The target is an Activator of Hsp90 ATPase homologue 1/2-like C-terminal domain-containing protein, and the binder is a 122-residue nanobody.

Target sequence: MTAAASIMPEPVRKSITVEAPVERAFEVFTSEFGTWWPATHSIGSSPLKNAVFEPRTGGRWYEIGEDGSECEWGEVLAWEKPTRLVLAWRIGVDWRYDPNLLTEVEVRFIQVGESSTRVELEHRLLENMGDKATAARETFSSPGGWPGLLAAYANKVKAA

Starting nanobody: QVQLQESGGGLVQAGGSLRLSCAASGTISSFNAMGWYRQAPGKERELVAGIPSLDYTEYADSVKGRFTISRDNAKNTVYLQMNSLKPEDTAVYYCAVSLRPGHLEERHIDYWGQGTQVTVSS

Co-folded model of the target and the binder:
Amino acid sequence: MTAAASIMPEPVRKSITVEAPVERAFEVFTSEFGTWWPATHSIGSSPLKNAVFEPRTGGRWYEIGEDGSECEWGEVLAWEKPTRLVLAWRIGVDWRYDPNLLTEVEVRFIQVGESSTRVELEHRLLENMGDKATAARETFSSPGGWPGLLAAYANKVKAA
Amino acid sequence: QVQLQESGGGLVQAGGSLRLSCAASGTISSFNAMGWYRQAPGKERELVAGIPSLDYTEYADSVKGRFTISRDNAKNTVYLQMNSLKPEDTAVYYCAVSLRPGHLEERHIDYWGQGTQVTVSS
């Protein structure tokens, strides 16, 4: 065990409200994932063609490049349609897939009106990213991280 | 849209130092790769130094030990400290941004600065 002092960064927690009932909010987040995930947030060597969740616990979470190559991001840890999704995010601070790295992204969908759903996201276990965990948290919390990604998602919900 | 503003170039005698900076504005974060390329007259553009990820810096062999790249994520600014300059370092230096994390190969660069001239006299 390394004796280096480590900081245990708090989870990233973000919440937005989207203009849809919960079933639609879940559907756009999941089965339409590749339509709103920005091409600037892909880690493969080929330009992004699509990004997907396989719709089940144990399913893959990955991207597909224009050249047909696949790049793993992690997997689905819980698929509780339409209210809860938990994902393993296994991309390290070098922006590469590491099957031994676990961080978790939990997304909860809470209907708060007839066409209004609160979407709560928590990205946790960031201490597992090692001595760069605080920098990773800052990145995920920045406007180019989860806030911008959730805004893109909300715009997709609205445009349907 | 990303806009890049370079500064710090100029004329310097061999053995001297310069510090380049490149401030990025628009939709960019420490998730995105940033670095410096250079192009001497009649030569192909080459990567000088880069920060493709949170955990990695890379350098051309010709500048290792003399140049240091750093990044201020709060300002979205990348710096190139160039020490022990040689006449062969004379080139236009370009700030480069790839919006895809981990990728600074020339084909992956989405935004280029206008370039800043560095001239090293003997």

Numbering is sequential along each chain, with no antibody scheme. The nanobody's CDR1 and CDR2 sit against the target's Val93–Trp95 loop and the helix carrying Ala136 and Thr139, while CDR3 follows the target loop from Thr40 to Pro47. All structures and binding outcomes here are computed, and none has been measured.

Each mutant is made from the incumbent, the best design so far, and compared with it.

## Mutant 1: F31H

Problem: The binder's Phe31, in CDR1, rests on target His41, Trp95 and Thr139. What does F31H do?

Solution: Computed binding goes down, and no reliable pose emerges. Histidine is probably too polar for this partly aromatic patch.

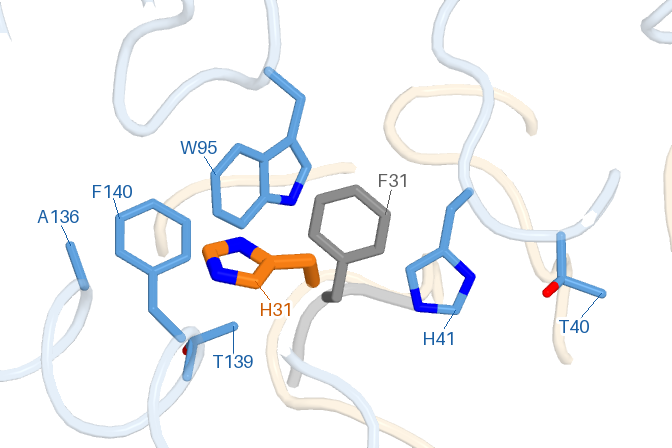
F31H overlaid on the earlier pose near target His41, Trp95 and Thr139, with the old side chain gray, the new one orange and target residues blue. Each close-up shows one of several predicted models, with close polar atoms joined by dashes; the text follows the consensus of the predictions, so the two can differ.

## Mutant 2: F31Y/H108Y

Problem: What about F31Y/H108Y, which adds a hydroxyl to Phe31 and replaces a CDR3 histidine that only grazes target Ser45?

Solution: The mutant is less likely to bind, by the model, and its placement is uncertain. A polar group at 31 may again be unwelcome, though either substitution could be responsible.

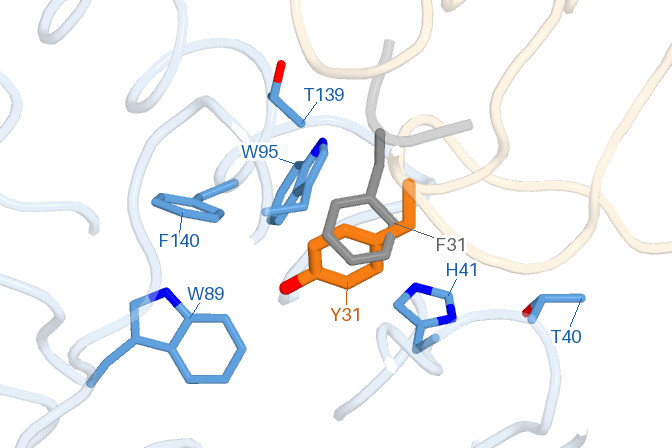
F31Y near target His41, Trp95 and Thr139.

## Mutant 3: S30Y/S53G

Problem: Binder Ser30 hydrogen-bonds to target Thr139, and Ser53 in CDR2 lies against target Asp94 and Trp95. How does S30Y/S53G fare?

Solution: It is predicted to bind more tightly and becomes the incumbent. Tyr30 makes a backbone hydrogen bond to target Trp95, while Gly53 hardly touches the target. Binder Tyr56 gains contact with target Asp94 and binder Gly102 bonds to target Arg96, although Asp55 and Leu99 lose their packing. The loops seem to resettle, and neither substitution can take sole credit.

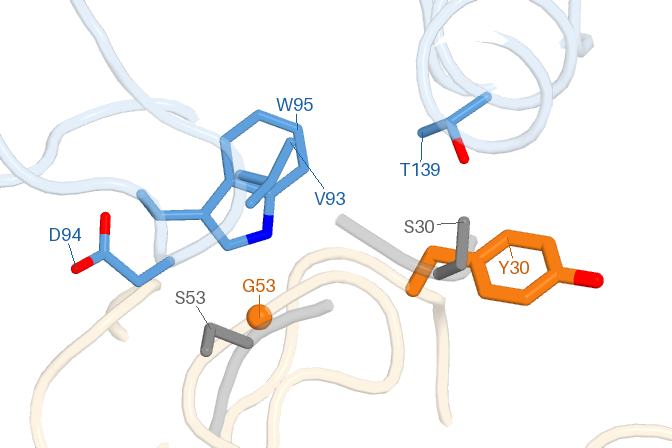
S30Y/S53G with target Val93, Asp94, Trp95 and Thr139.

## Mutant 4: G102N/H103Q

Problem: In CDR3, Gly102 makes that backbone bond to target Arg96, while His103 bonds to the backbone of target Ile43 and Gly44 and packs against Gly44 and Ser45. What follows from G102N/H103Q?

Solution: The pair is predicted to be tolerated, and the incumbent stays. Asn102 packs against and hydrogen-bonds to target Trp95 and Arg96. Gln103 keeps the histidine's hydrogen bonds but not its packing, so gains and losses may cancel.

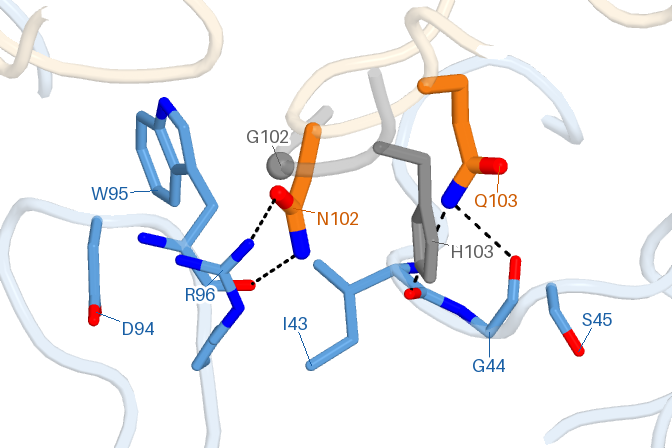
G102N/H103Q with target Ile43, Gly44, Trp95 and Arg96.

## Mutant 5: L54E

Problem: Leu54 in CDR2 sits among target Val93, Trp95, Ala136 and Thr139, its backbone bonded to that of Val93. What is the effect of L54E?

Solution: Computed binding falls steeply, leaving no dependable pose. Burying a carboxylate in this largely nonpolar pocket probably costs too much lost hydration.

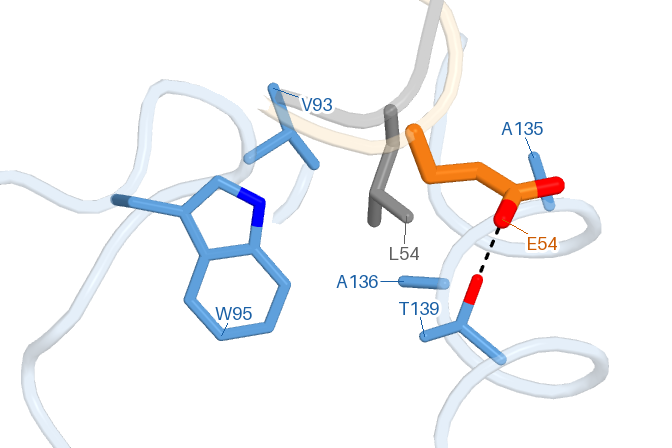
L54E near target Val93, Trp95, Ala136 and Thr139.

## Mutant 6: F31L

Problem: Binder Phe31 now touches target His41, Trp95, Thr139 and Gly144. How does F31L compare?

Solution: It is predicted to be advantageous and is carried forward. Leu31 keeps the contacts with His41 and Trp95. Its neighbor Tyr30 now packs on target Trp95 and bonds to the backbone of target Gly144. A smaller, still nonpolar side chain may let CDR1 seat better.

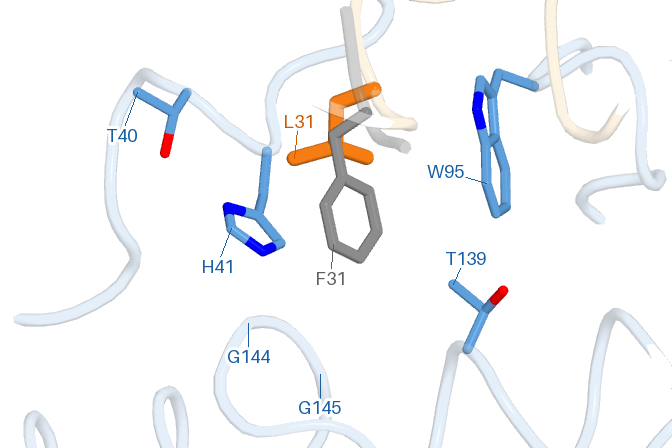
F31L with target His41, Trp95, Thr139 and Gly144.

## Mutant 7: Y30F/G102D

Problem: Binder Tyr30 lies on target Trp95 and Thr139, with hydrogen bonds to Trp95, Gly144 and Gly145. Binder Gly102 still bonds to target Arg96. What does Y30F/G102D do?

Solution: It is predicted to be very damaging, and the model cannot place it with confidence. Losing the tyrosine hydroxyl or putting a charge in place of a flexible glycine could each matter, and this mutant cannot separate them.

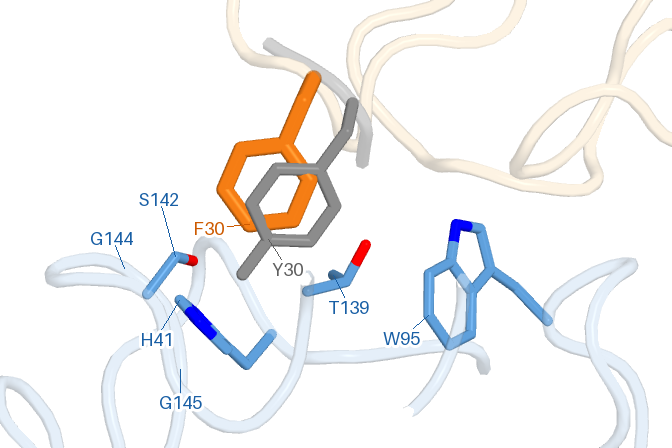
Y30F overlaid on the earlier pose near target Trp95, Thr139, Gly144 and Gly145.

## Mutant 8: D55G/R100M

Problem: Asp55 in CDR2 brushes target Lys132. Arg100 in CDR3 bonds to the backbone of target Gly44 and Ser46 and packs along Ser45 to Pro47. What happens with D55G/R100M?

Solution: The mutant is predicted to bind much more weakly. Gly55 gains a backbone bond to Lys132, but Met100 keeps only the Ser45 contact, and binder Tyr30 loses its bonds to target Trp95 and Gly144. Methionine cannot replace arginine's hydrogen-bond donors, a plausible cause, though D55G may contribute.

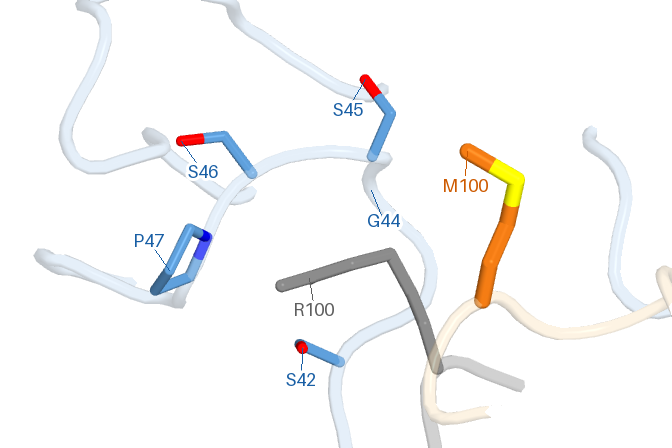
R100M beside target Gly44, Ser45, Ser46 and Pro47.

## Mutant 9: L54I/Y56W

Problem: Binder Leu54 contacts target Val93, Trp95, Ala136 and Thr139, and Tyr56 covers target Val93 and Asp94. What comes of L54I/Y56W?

Solution: Computed binding goes up, giving a new incumbent. Ile54 also reaches target Ala135 and Phe140 and restores the backbone bond to Val93, while Trp56 keeps the tyrosine's partners. Binder Tyr30 shifts from target Trp95 toward Ser142. Better filling of the pocket is a likely reason, but the tryptophan may share the credit.

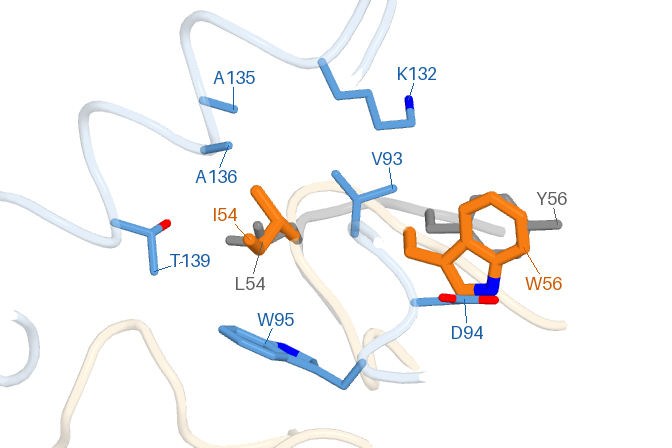
L54I/Y56W with target Val93, Asp94, Trp95, Ala135 and Ala136.

## Mutant 10: Y30P

Problem: Binder Tyr30 now leans on target Thr139 and Ser142. What does Y30P change?

Solution: Computed binding holds steady, and the incumbent stays. Pro30 touches only Ser142, suggesting that the aromatic ring adds little in this pose.

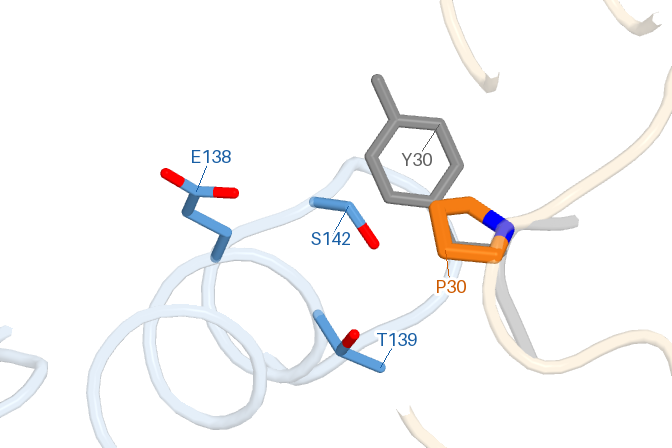
Y30P near target Thr139 and Ser142.

## Mutant 11: P101I

Problem: Pro101 in CDR3 packs against target Ser42 and Trp95. How does P101I fare?

Solution: It is predicted to be tolerated but is not adopted. Ile101 contacts target His41, Ile43 and Trp95 and forms a backbone bond with Thr40, plausibly through the amide hydrogen that proline lacks. Binder His103 loses its bond to target Ile43, perhaps offsetting the gain.

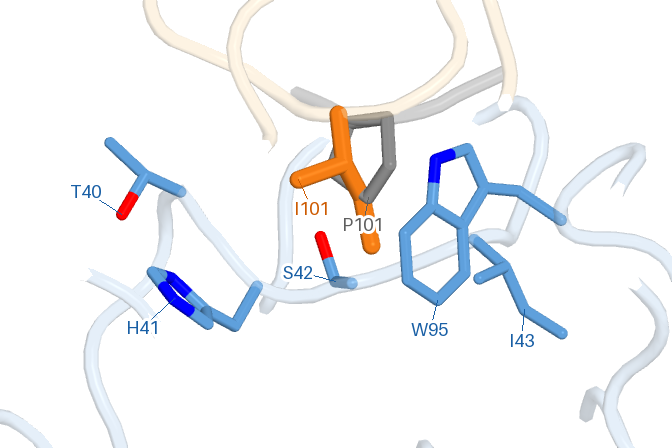
P101I with target Thr40, His41, Ile43 and Trp95.

## Mutant 12: I54Y

Problem: Binder Ile54 sits between target Val93 and Trp95 and the helix residues Ala135, Ala136, Thr139 and Phe140. What is the effect of I54Y?

Solution: The mutant is far less likely to bind, by the model, and has no trustworthy pose. Tyrosine is probably too long and rigid for the space.

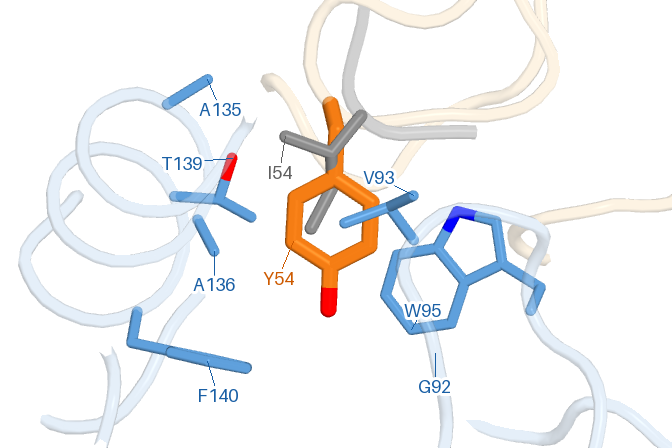
I54Y near target Val93, Trp95, Ala136 and Phe140.

## Mutant 13: Y30S/P101I

Problem: What if Y30S/P101I replaces both binder Tyr30, on target Thr139 and Ser142, and binder Pro101, on target Ser42 and Trp95?

Solution: Computed binding is about the same, so the incumbent remains. Ser30 hydrogen-bonds to Ser142, and Ile101 repeats its earlier trade of contacts. Position 30 again appears permissive.

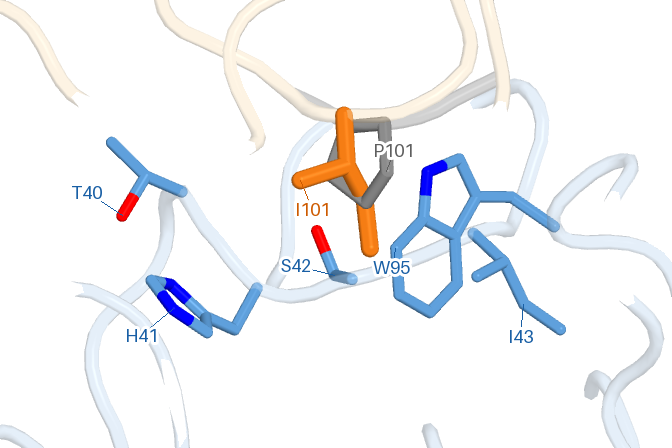
P101I in the double mutant, with target Thr40, His41, Ile43 and Trp95.

## Mutant 14: I54H

Problem: Binder Ile54 bridges the target's Val93 loop and the helix. What does I54H do?

Solution: It is predicted to be severely damaging. His54 touches only target Ala135 and Thr139, and the backbone bond to Val93 is gone. A flat, polar ring seems a poor match for the pocket.

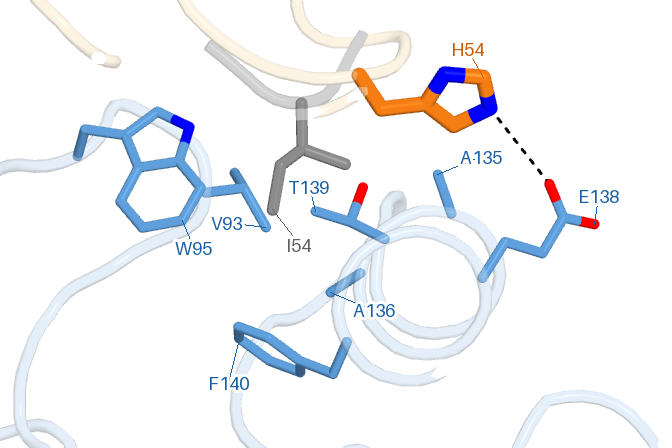
I54H near target Val93, Trp95, Ala135 and Thr139.

## Mutant 15: I54M

Problem: How about I54M, which puts an unbranched nonpolar chain against the same target loop and helix?

Solution: Computed binding drops sharply. Met54 retains most of the packing but loses target Ala135 and the backbone bond to Val93, and binder Asp55 leaves target Lys132. Hydrophobicity alone seems insufficient, and a compact, branched shape may hold CDR2 in register.

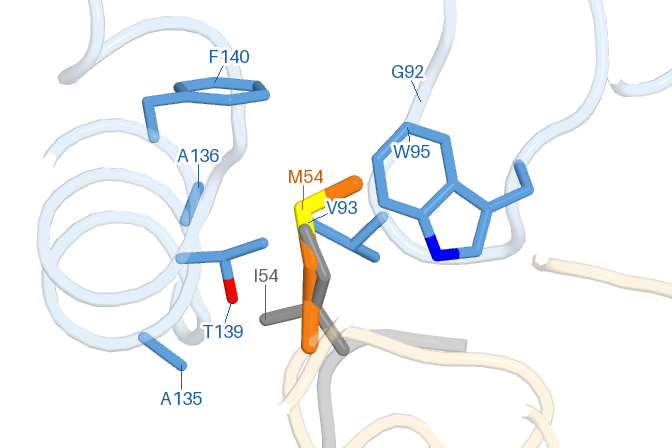
I54M with target Val93, Trp95, Ala136 and Phe140.

## Mutant 16: L99Q

Problem: Leu99 in CDR3 makes only glancing contact with target Thr40. What follows from L99Q?

Solution: The mutant is more likely to bind, by the model, and takes over as incumbent. Gln99 packs against Thr40, while binder Arg100 gives up that contact. An amide may suit this polar spot better than leucine, though the contacts explain little.

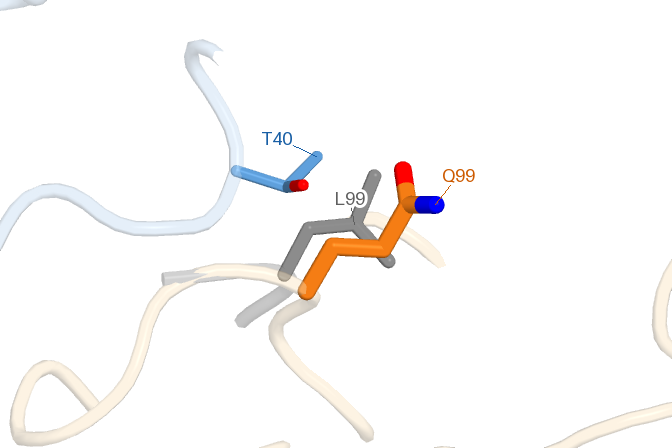
L99Q beside target Thr40.

## Mutant 17: S29G

Problem: Ser29 in CDR1 just skims target Gly144. What does S29G do?

Solution: It is predicted to bind more weakly and is set aside. Gly29 has no consistent target contact. So small a loss hardly explains the result, but glycine may loosen the loop.

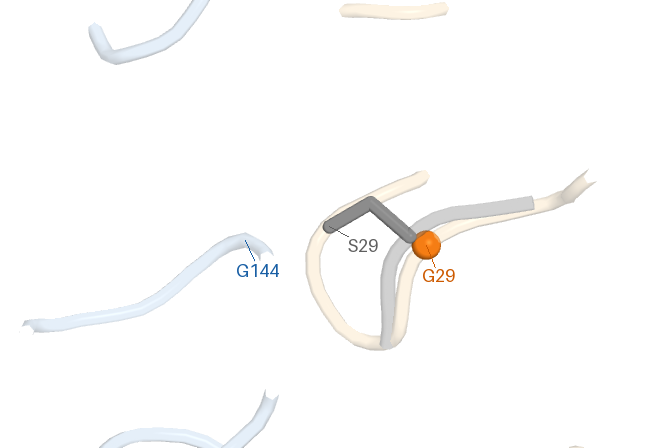
S29G near target Gly144.

## What the target wants

The best design is mutant 16, carrying S30Y/F31L/S53G/L54I/Y56W/L99Q. It is predicted to bind much more tightly than the start, with a confidently modelled interface.

Final nanobody: QVQLQESGGGLVQAGGSLRLSCAASGTISYLNAMGWYRQAPGKERELVAGIPGIDWTEYADSVKGRFTISRDNAKNTVYLQMNSLKPEDTAVYYCAVSQRPGHLEERHIDYWGQGTQVTVSS

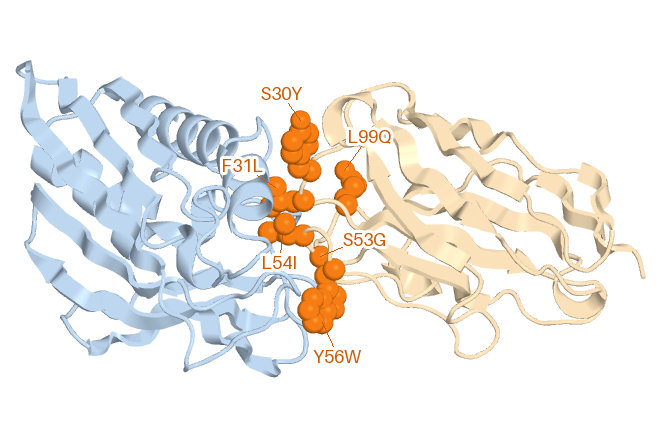
The final complex, with the target pale blue, the binder pale orange and side chains that differ from the start as orange spheres.

Above all, the predictions favor a branched aliphatic residue at binder position 54, such as isoleucine, between target Val93, Trp95 and the helix, with its backbone bonded to Val93. Nearby, they favor leucine at binder 31 against target Trp95 and Thr139, and the better designs keep an aromatic at binder 56 over target Val93 and Asp94.

Along the target's Thr40–Gly44 loop, the favored CDR3 is mostly polar: Gln99 against Thr40, Arg100 bonding to Ser42 and the Gly44 backbone, and a donor such as His103 for the backbone of Ile43 and Gly44. Binder position 101 accepts proline or isoleucine against target Trp95, and position 30 is forgiving in the later designs.

In the binder, the predictions argue against charged, aromatic or unbranched side chains at 54, polar rings at 31 and glycine at 29. Y30F/G102D and D55G/R100M are also disfavored, though only as pairs.